# Fitting a nanobody to a TIGR04540 family protein

The surface this nanobody covers is mostly helical, formed by two stretches that lie apart in the target's sequence. One brings aromatic rings, glutamates and a short loop. The other is a helix on which arginines alternate with nonpolar side chains. The target is a TIGR04540 family protein from Bacillales, possibly a single domain of it.

Target sequence: MQVKMFYRTQREVGIIINQIVDAYWDEEICEKGLINQITRLYTNNKDRIYKGNEFTTVLKQQCGKRRLEVVERIINMQQTKQSIHK

Starting nanobody: EVQLVESGGGLVQPGGSLRLSCAASGSLFSISDQAWYRQAPGKGRELVAGIDYRGSTNYADSVKGRFTISRDNAKNTLYLQMNSLRPEDTAVYYCAFSLGGGLFGGGLAYWGQGTLVTVSS

Predicted complex (target, then binder):
């Protein structure tokens, strides 16, 4: 799966989130791949993913609760690790 | 690749105790939901105890006060402490984990091979 560093729209980011999470659920990518791709997508596209403390409305509608829970848990895990290191 | 391996089953007298362990591979253990299920001969598989990624637990009514679910994220291990065992607790016990809600209805969940618990006089 090829994931760009930056996307132009929230809809494009939502499509990629769905592809990454679905690939993990279909066992097409491993745990490390899921973590790395979600982390890279988030780091480079924060404003298209979050508005304040919530996912953007486009992502909520496009990805659904189950996929966004996966994304949120990974992002929170990575933020905790970064806080501990620095 | 996720692997789950249960251990700690065996034969025990009523009133006795056993501790089940489930060793998990992978890096998502600490953000997954985990559970113990059991299946007695001729019956369906039933939830025994669950623990969500935040550590919030839930128990089947039949085991409340006797069984305790816990985990050690540093060791990637899920536990079930079973006290005051009864013959009705006889079953194969399975551990399971899921990221994305699969433990409680439709979706991807990973299961171990099971460990047999027999409670007999």

All structures and outcomes here are computed predictions, and none has been tested by experiment. Residues are numbered sequentially along each chain, not by an antibody scheme, and CDR1, CDR2 and CDR3 are the nanobody's binding loops. Each candidate is made from the running best and compared with it, beginning with the starting design.

## Around the target's Arg73 and Arg66

The binder's Leu99, in CDR3, packs against the target's Val70 and Arg73, and its backbone hydrogen-bonds to Trp25. Does p.Leu99Thr improve predicted binding? No, it makes predicted binding far worse, and the nanobody has no reliable placement. Threonine probably fits poorly because it brings a hydroxyl into a largely nonpolar contact.

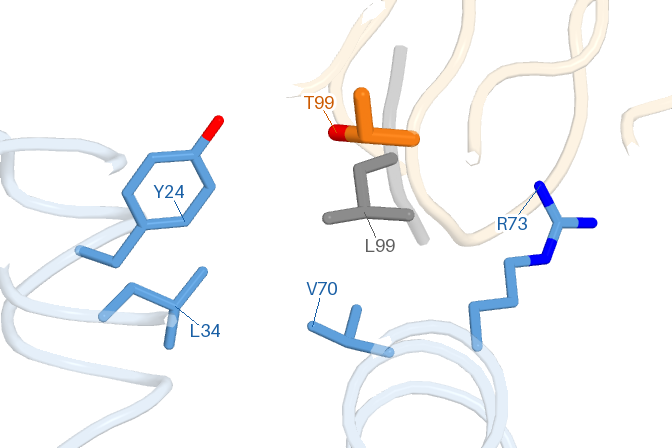
The site of p.Leu99Thr with the target's Tyr24, Leu34, Val70 and Arg73, showing the old side chain in gray, the new one in orange and target residues in blue. Throughout, dashed lines are the polar contacts of just the one model drawn; a bond that most other predictions lack is treated as absent in the text.

In CDR1, the binder's Asp33 forms a salt bridge with the target's Arg73. Does the p.Asp33Gln variant represent an improvement in modelled binding? No, a large regression, with no trustworthy arrangement of the complex. Glutamine can hydrogen-bond but is longer and uncharged, which suggests that polarity alone cannot stand in for the ion pair.

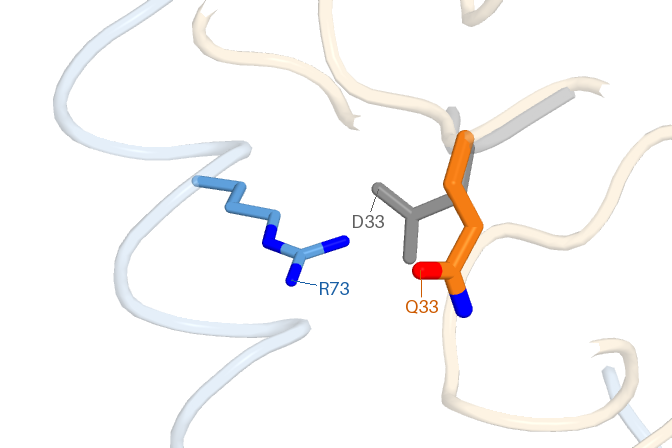
The replacement p.Asp33Gln beside the target's Arg73.

The binder's Gly102, in CDR3, only grazes the target's Arg66. Does p.Gly102Leu confer improved recognition of the target? No; predicted recognition is essentially unaffected. The leucine finds no lasting partner. Elsewhere, the binder's Tyr110 gains a hydrogen bond to the target's Tyr24, while Leu99 loses its backbone bond to the target's Trp25, and these shifts may offset each other.

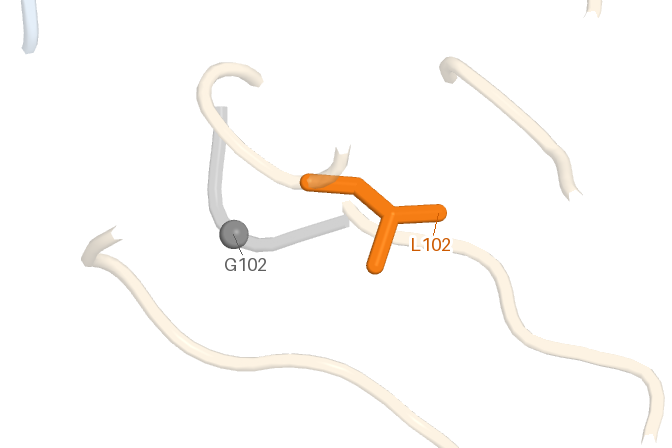
The replacement p.Gly102Leu, with no target residue near enough to draw.

Ser32, in the binder's CDR1, lies at the edge of the target's Arg73. Does p.Ser32Asn give better predicted affinity than the running best has? No, about equal. Asparagine makes the same glancing contact, and the binder's Ser27 loses a hydrogen bond to the target's Glu31. Position 32 seems too peripheral for this polar exchange to matter.

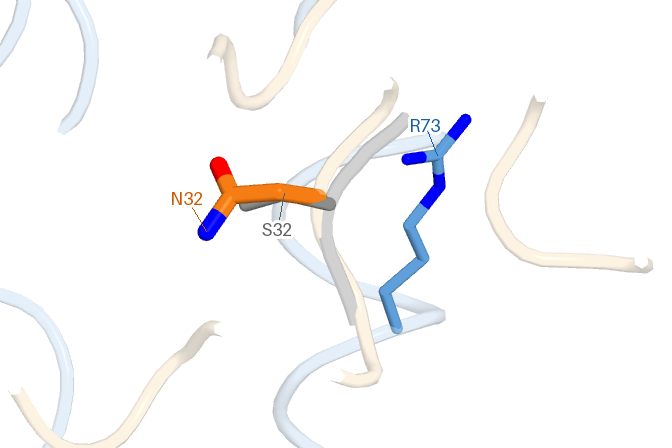
The replacement p.Ser32Asn near the target's Arg73.

Also in CDR1, the binder's Leu28 rests on the target's Tyr24, Glu31 and Ile35. The binder's Ile31 packs against the target's Arg73, Ile74 and Met77 and makes a backbone hydrogen bond to Arg73. Does p.Leu28Arg/p.Ile31Leu improve computed binding? No, it makes it far worse, leaving the binding position uncertain. A long charged chain at 28 or altered branching at 31 could disturb the packing, but this candidate cannot separate the two.

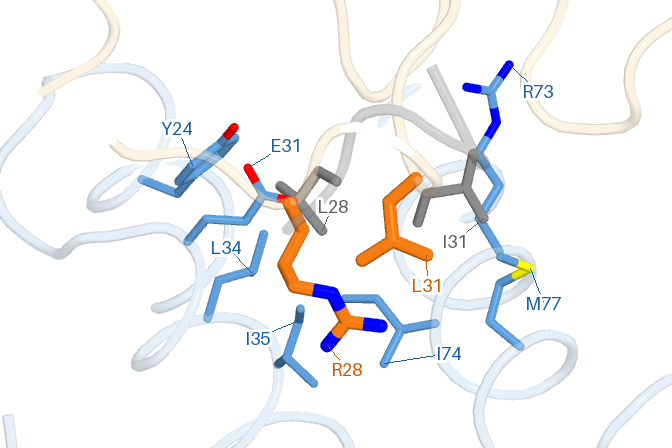
The pair p.Leu28Arg/p.Ile31Leu among the target's Tyr24, Glu31, Ile35, Arg73, Ile74 and Met77.

Does the p.Gly102Val variant, replacing the binder's glycine that skims the target's Arg66, represent an improvement? No; predicted binding is neither better nor worse. Valine does pack against Arg66, but an added contact with a flexible, probably exposed arginine appears to be worth little.

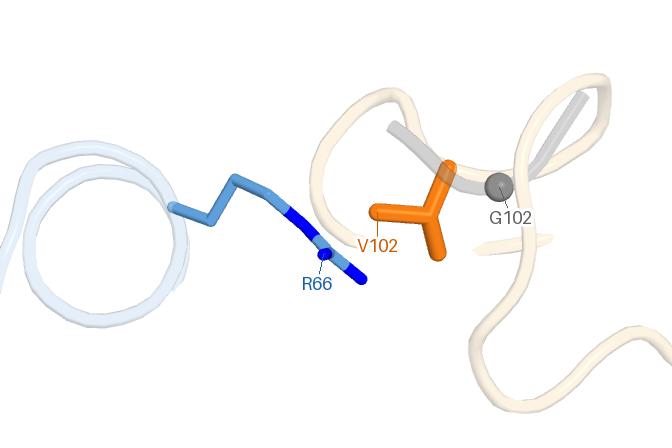
The replacement p.Gly102Val next to the target's Arg66.

Does p.Asp33Leu, at the binder's salt bridge to the target's Arg73, confer improved recognition? No, predicted recognition worsens greatly, and no dependable complex emerges. Leucine resembles aspartate in outline but has no charge. Together with the glutamine result, this points to the carboxylate as the important feature.

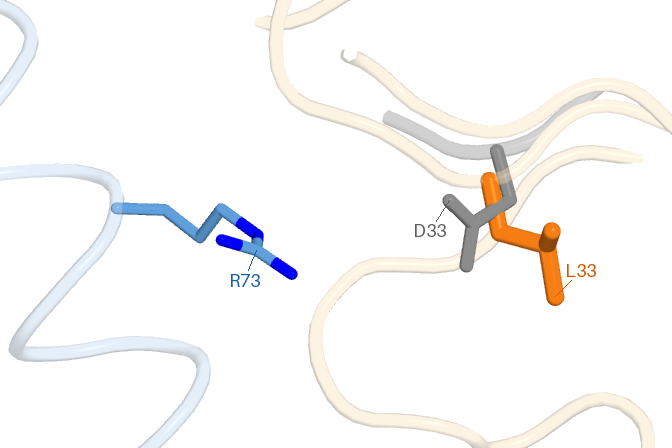
The replacement p.Asp33Leu facing the target's Arg73.

The binder's Ile31 lies against the target's Arg73, Ile74 and Met77, and its Leu99 against the target's Val70 and Arg73. Does p.Ile31Leu/p.Leu99Phe give better predicted affinity than the running best has? No, poorer, and the docking is uncertain. Both positions remain hydrophobic, so shape may be the difficulty, whether from the ring at 99, the shifted branch at 31 or both.

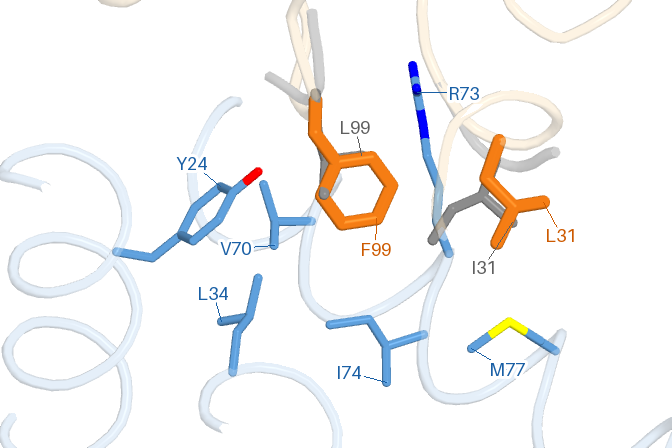
The pair p.Ile31Leu/p.Leu99Phe with the target's Tyr24, Val70, Arg73, Ile74 and Met77.

The binder's Asp33 pairs with the target's Arg73, while its Gly107, in CDR3, brushes the target's Arg66. Does p.Asp33Ser/p.Gly107Asn improve predicted binding? No, it makes it worse, with no reliable placement. Loss of the charge at 33 is a plausible cause given the earlier candidates, although the asparagine's share is unknown.

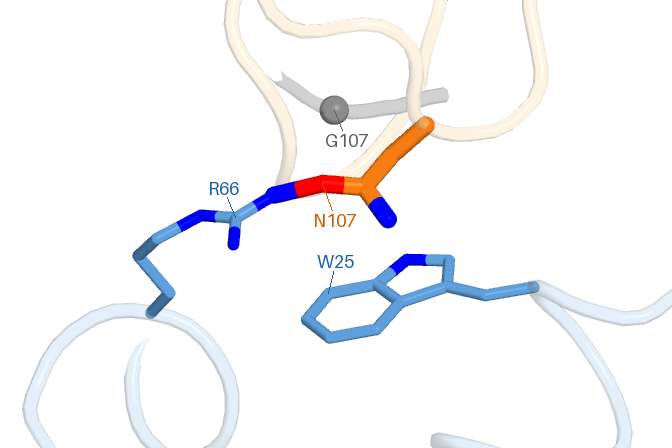
The p.Gly107Asn half of the pair, near the target's Trp25 and Arg66.

## The face around the target's Tyr24 and Trp25

The binder's Leu108, in CDR3, leans on the target's Trp25. Does the p.Leu108Tyr variant represent an improvement in modelled binding? No, it is about level with the running best. Tyrosine keeps the Trp25 packing and adds a hydrogen bond to the target's Glu27. That bond may do little more than replace bonds to water.

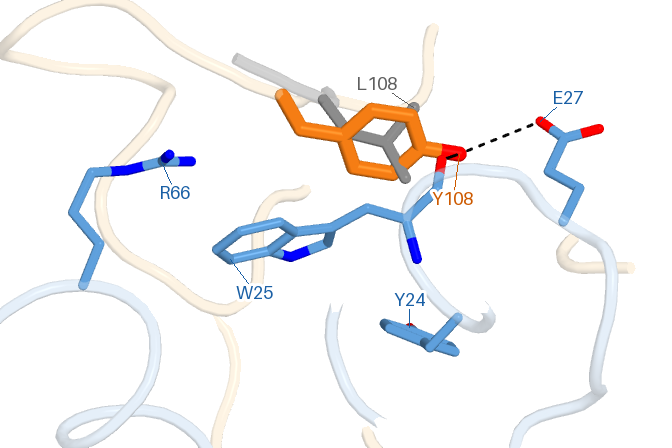
The replacement p.Leu108Tyr with the target's Tyr24, Trp25, Glu27 and Arg66.

In the binder's CDR3, Gly100 makes a backbone hydrogen bond to the target's Arg66, and Tyr110 lightly touches the target's Tyr24 and Glu27. Does p.Gly100Glu/p.Tyr110Glu confer improved recognition? No, predicted recognition worsens, and the complex cannot be placed with confidence. A side chain at 100 might crowd the loop, or an acid at 110 might repel the target's Glu27. Neither is tested alone.

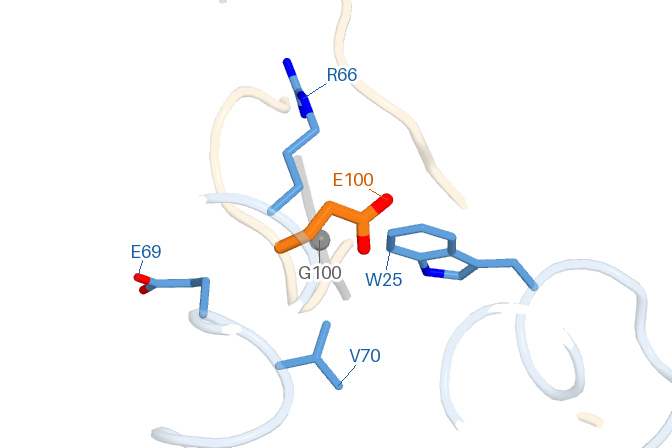
The p.Gly100Glu half of the pair, near the target's Trp25, Arg66, Glu69 and Val70.

Gly106, also in the binder's CDR3, has only marginal contact with the target's Arg66. Does p.Gly106Gln give better predicted affinity than the running best has? No, about equal. A backbone hydrogen bond to Arg66 appears, but as at position 102, closer contact with this arginine brings no evident benefit.

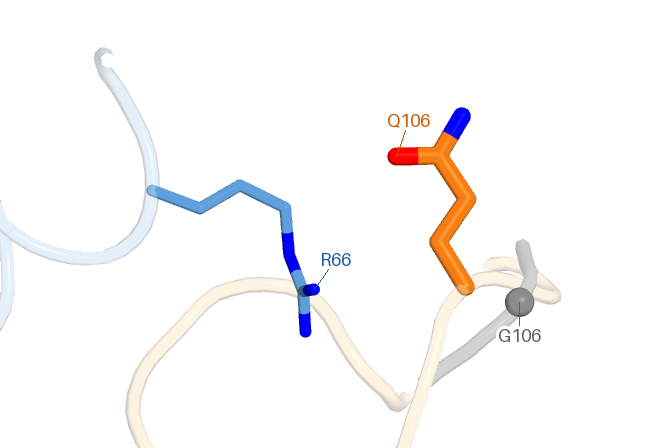
The replacement p.Gly106Gln beside the target's Arg66.

Does p.Leu28Asn, replacing the binder's leucine that packs on the target's Tyr24, Glu31 and Ile35, improve predicted binding? No, it is roughly neutral. Asparagine trades that packing for a backbone hydrogen bond to Glu31.

Other contacts rearrange as well. The binder's Ile31 shifts from the target's Ile74 to Ile35, its Leu99 reaches the target's Tyr24, and its Gly105 makes a backbone bond to the target's Arg66. Backbone bonds from the binder's Ser27 and Leu99 to the target's Glu31 and Trp25, respectively, are lost. The neighbors seem able to compensate for the missing leucine.

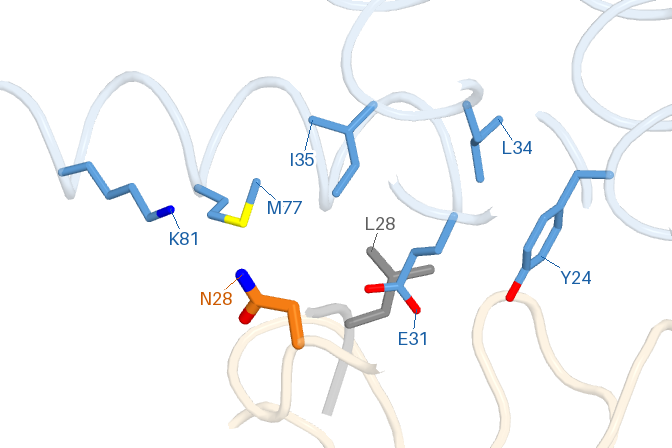
The replacement p.Leu28Asn with the target's Tyr24, Glu31, Ile35 and Met77.

Does the p.Leu108Arg variant, changing the binder's leucine on the target's Trp25, represent an improvement in predicted binding? Yes, an improvement, and it becomes the running best. Arginine packs along the target's Tyr24, Trp25 and Glu27 and hydrogen-bonds to the backbone of Tyr24 and Ile29. The binder's Tyr110 also gains a hydrogen bond to the target's Tyr24.

The likely advantage is that arginine's long stem can lie against the rings while its tip donates hydrogen bonds to backbone carbonyls, in an acidic neighborhood that suits a positive charge. Neither leucine nor tyrosine offers that combination.

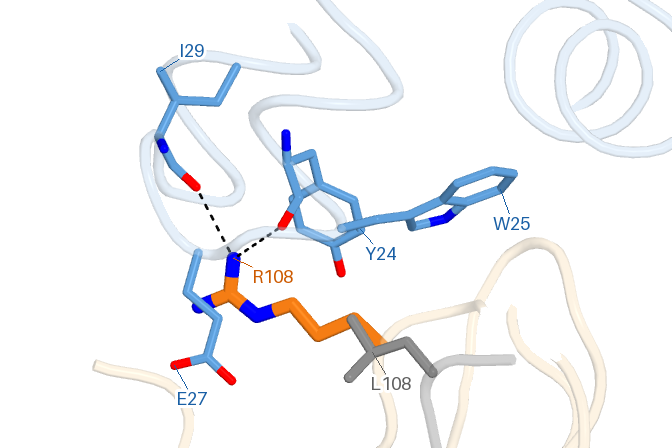
The replacement p.Leu108Arg against the target's Tyr24, Trp25, Glu27 and Ile29.

With Arg108 carried forward, the binder's Leu99 still packs on the target's Val70 and Arg73 and bonds to Trp25 through its backbone. Does p.Leu99Met confer improved recognition? No; computed recognition is about the same. Methionine preserves these contacts and also reaches the target's Ile74. A flexible nonpolar chain appears acceptable here, though its extra reach earns nothing.

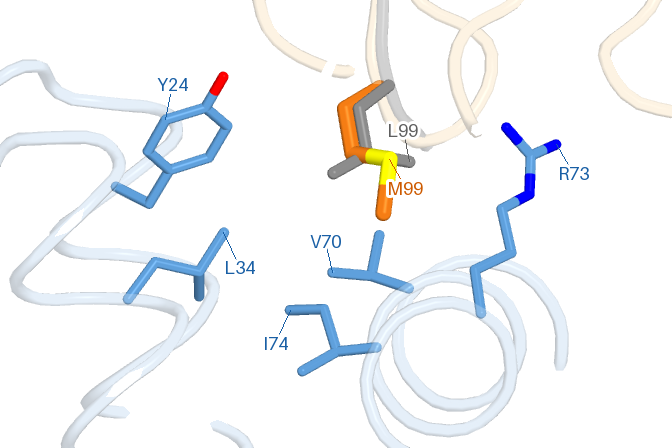
The replacement p.Leu99Met with the target's Tyr24, Val70, Arg73 and Ile74.

## CDR2 and the target's helix from Val70 to Met77

The binder's Asp52, in CDR2, has no persistent contact with the target. Does p.Asp52Thr give better predicted affinity than the running best has? Yes, better, and Thr52 joins Arg108 in the running best. Threonine makes no steady contact either, so the contacts do not explain the gain. An effect on loop shape or local charge is possible.

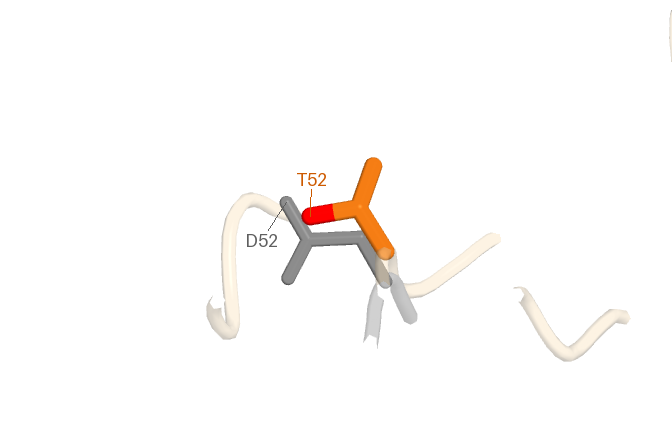
The replacement p.Asp52Thr, with no target residue close enough to be shown.

The binder's Ile31 packs on the target's Arg73, Ile74 and Met77, with a backbone hydrogen bond to Arg73. Does p.Ile31Gln improve predicted binding? No, it makes it far worse. Glutamine keeps the Arg73 contacts but loses Ile74 and Met77. The binder's Leu28 exchanges the target's Tyr24 for Met77, and the binder's Ser27 and Leu28 both lose backbone bonds to the target's Glu31. A polar amide probably covers this hydrophobic patch poorly and unsettles the rest of CDR1.

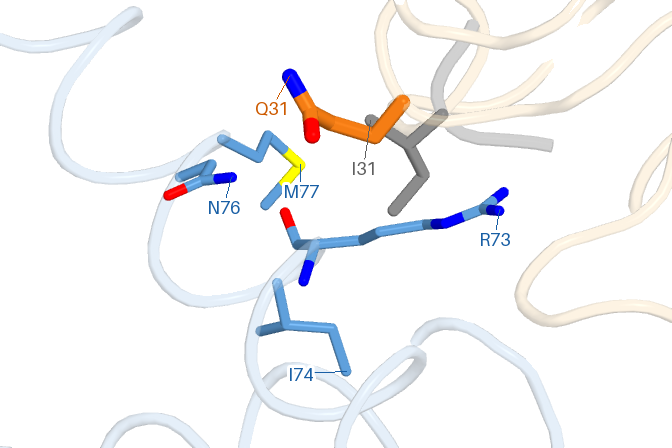
The replacement p.Ile31Gln with the target's Arg73, Ile74, Asn76 and Met77.

In the running best, the binder's Leu28 packs on the target's Tyr24, Glu31 and Ile35 and makes a backbone bond to Glu31. The binder's Leu99 retains its contacts with the target's Trp25, Val70 and Arg73. Does the p.Leu28Ile/p.Leu99Val variant represent an improvement in modelled binding? Yes, an improvement, and both replacements are carried forward.

The binder's Ile28 now only packs on the target's Glu31, and its Ser27 loses a backbone bond to that residue. The binder's Val99 keeps the target's Trp25 and Val70 and trades Arg73 for Tyr24. Meanwhile the binder's Ile31 gains the target's Ile35, and its Tyr53 hydrogen-bonds to the target's Asn76. The more compact side chains may let the loops settle closer, but neither replacement can be credited alone. Valine is nearly threonine's shape, which supports the idea that polarity is the trouble with Thr99, though the surrounding sequence differs.

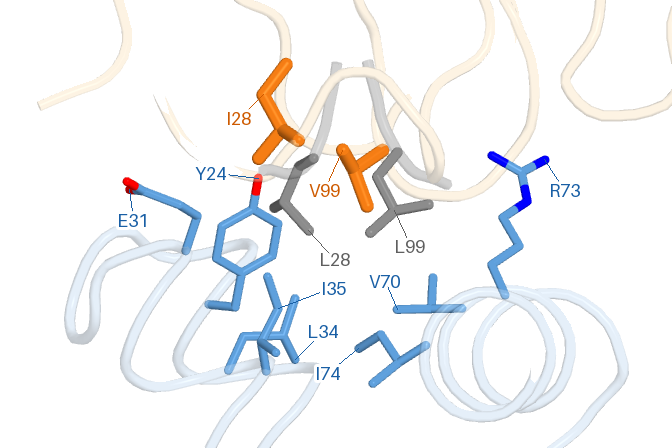
The pair p.Leu28Ile/p.Leu99Val with the target's Tyr24, Glu31, Ile35, Val70 and Arg73.

The binder's Tyr53, in CDR2, lies against the target's Arg73 and hydrogen-bonds to Asn76. Does p.Tyr53Gln confer improved recognition? No; predicted recognition is about unchanged, so tyrosine stays. Glutamine still packs on Arg73 but lacks the bond to Asn76, suggesting that neither the ring nor that bond is essential.

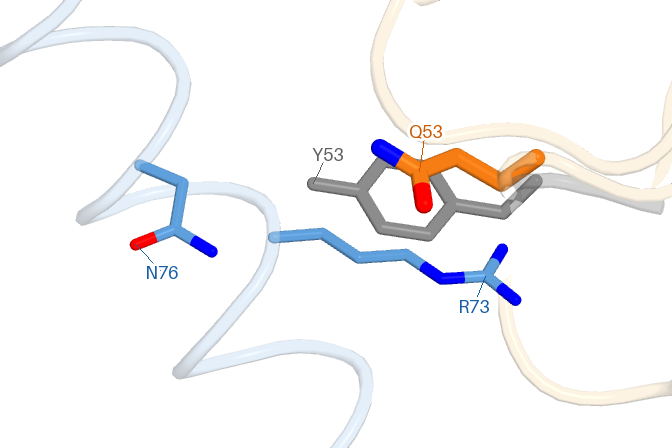
The replacement p.Tyr53Gln beside the target's Arg73 and Asn76.

## What this target wants from a binder

The best design overall carries p.Leu28Ile/p.Asp52Thr/p.Leu99Val/p.Leu108Arg. It is predicted to bind far better than the starting nanobody, with a confidently modelled interface.

Final nanobody: EVQLVESGGGLVQPGGSLRLSCAASGSIFSISDQAWYRQAPGKGRELVAGITYRGSTNYADSVKGRFTISRDNAKNTLYLQMNSLRPEDTAVYYCAFSVGGGLFGGGRAYWGQGTLVTVSS

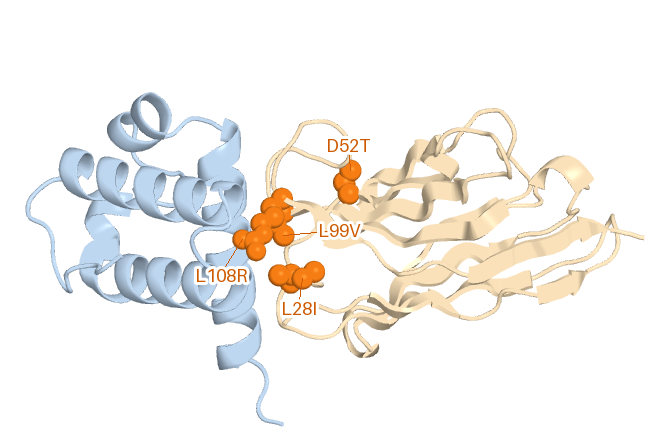
The whole final complex, with the target in pale blue, the binder in pale orange and side chains that differ from the start as orange spheres.

The predictions favor a binder organized around the target's Arg73 and the nonpolar surface beside it. They favor aspartate at binder position 33 for the salt bridge, and isoleucine at 31 to cover the target's Ile35, Ile74 and Met77. Position 99 suits a modest nonpolar side chain against the target's Val70, with valine in the best design, accompanied by isoleucine at 28. At 108 they favor arginine, which lies along the target's Tyr24 and Trp25 and reaches its backbone. Threonine at 52 is preferred to aspartate for reasons the contacts leave open.

The final model also has the binder's Val2 against the target's Glu31, Arg54 paired with the target's Glu72, Gly100 bonded to the target's Arg66 and Tyr110 bonded to the target's Tyr24, though no candidate tests these residues singly. Binder positions 28, 32, 53, 102 and 106 each tolerate some change, and extra contact with the target's Arg66 brings no predicted gain.

The predictions argue against removing the charge at binder position 33 or putting a polar side chain at 31 or 99. They also warrant caution with Leu31, Arg28, Phe99, Asn107, Glu100 and Glu110 in the binder, which appear only in paired replacements that lower predicted binding.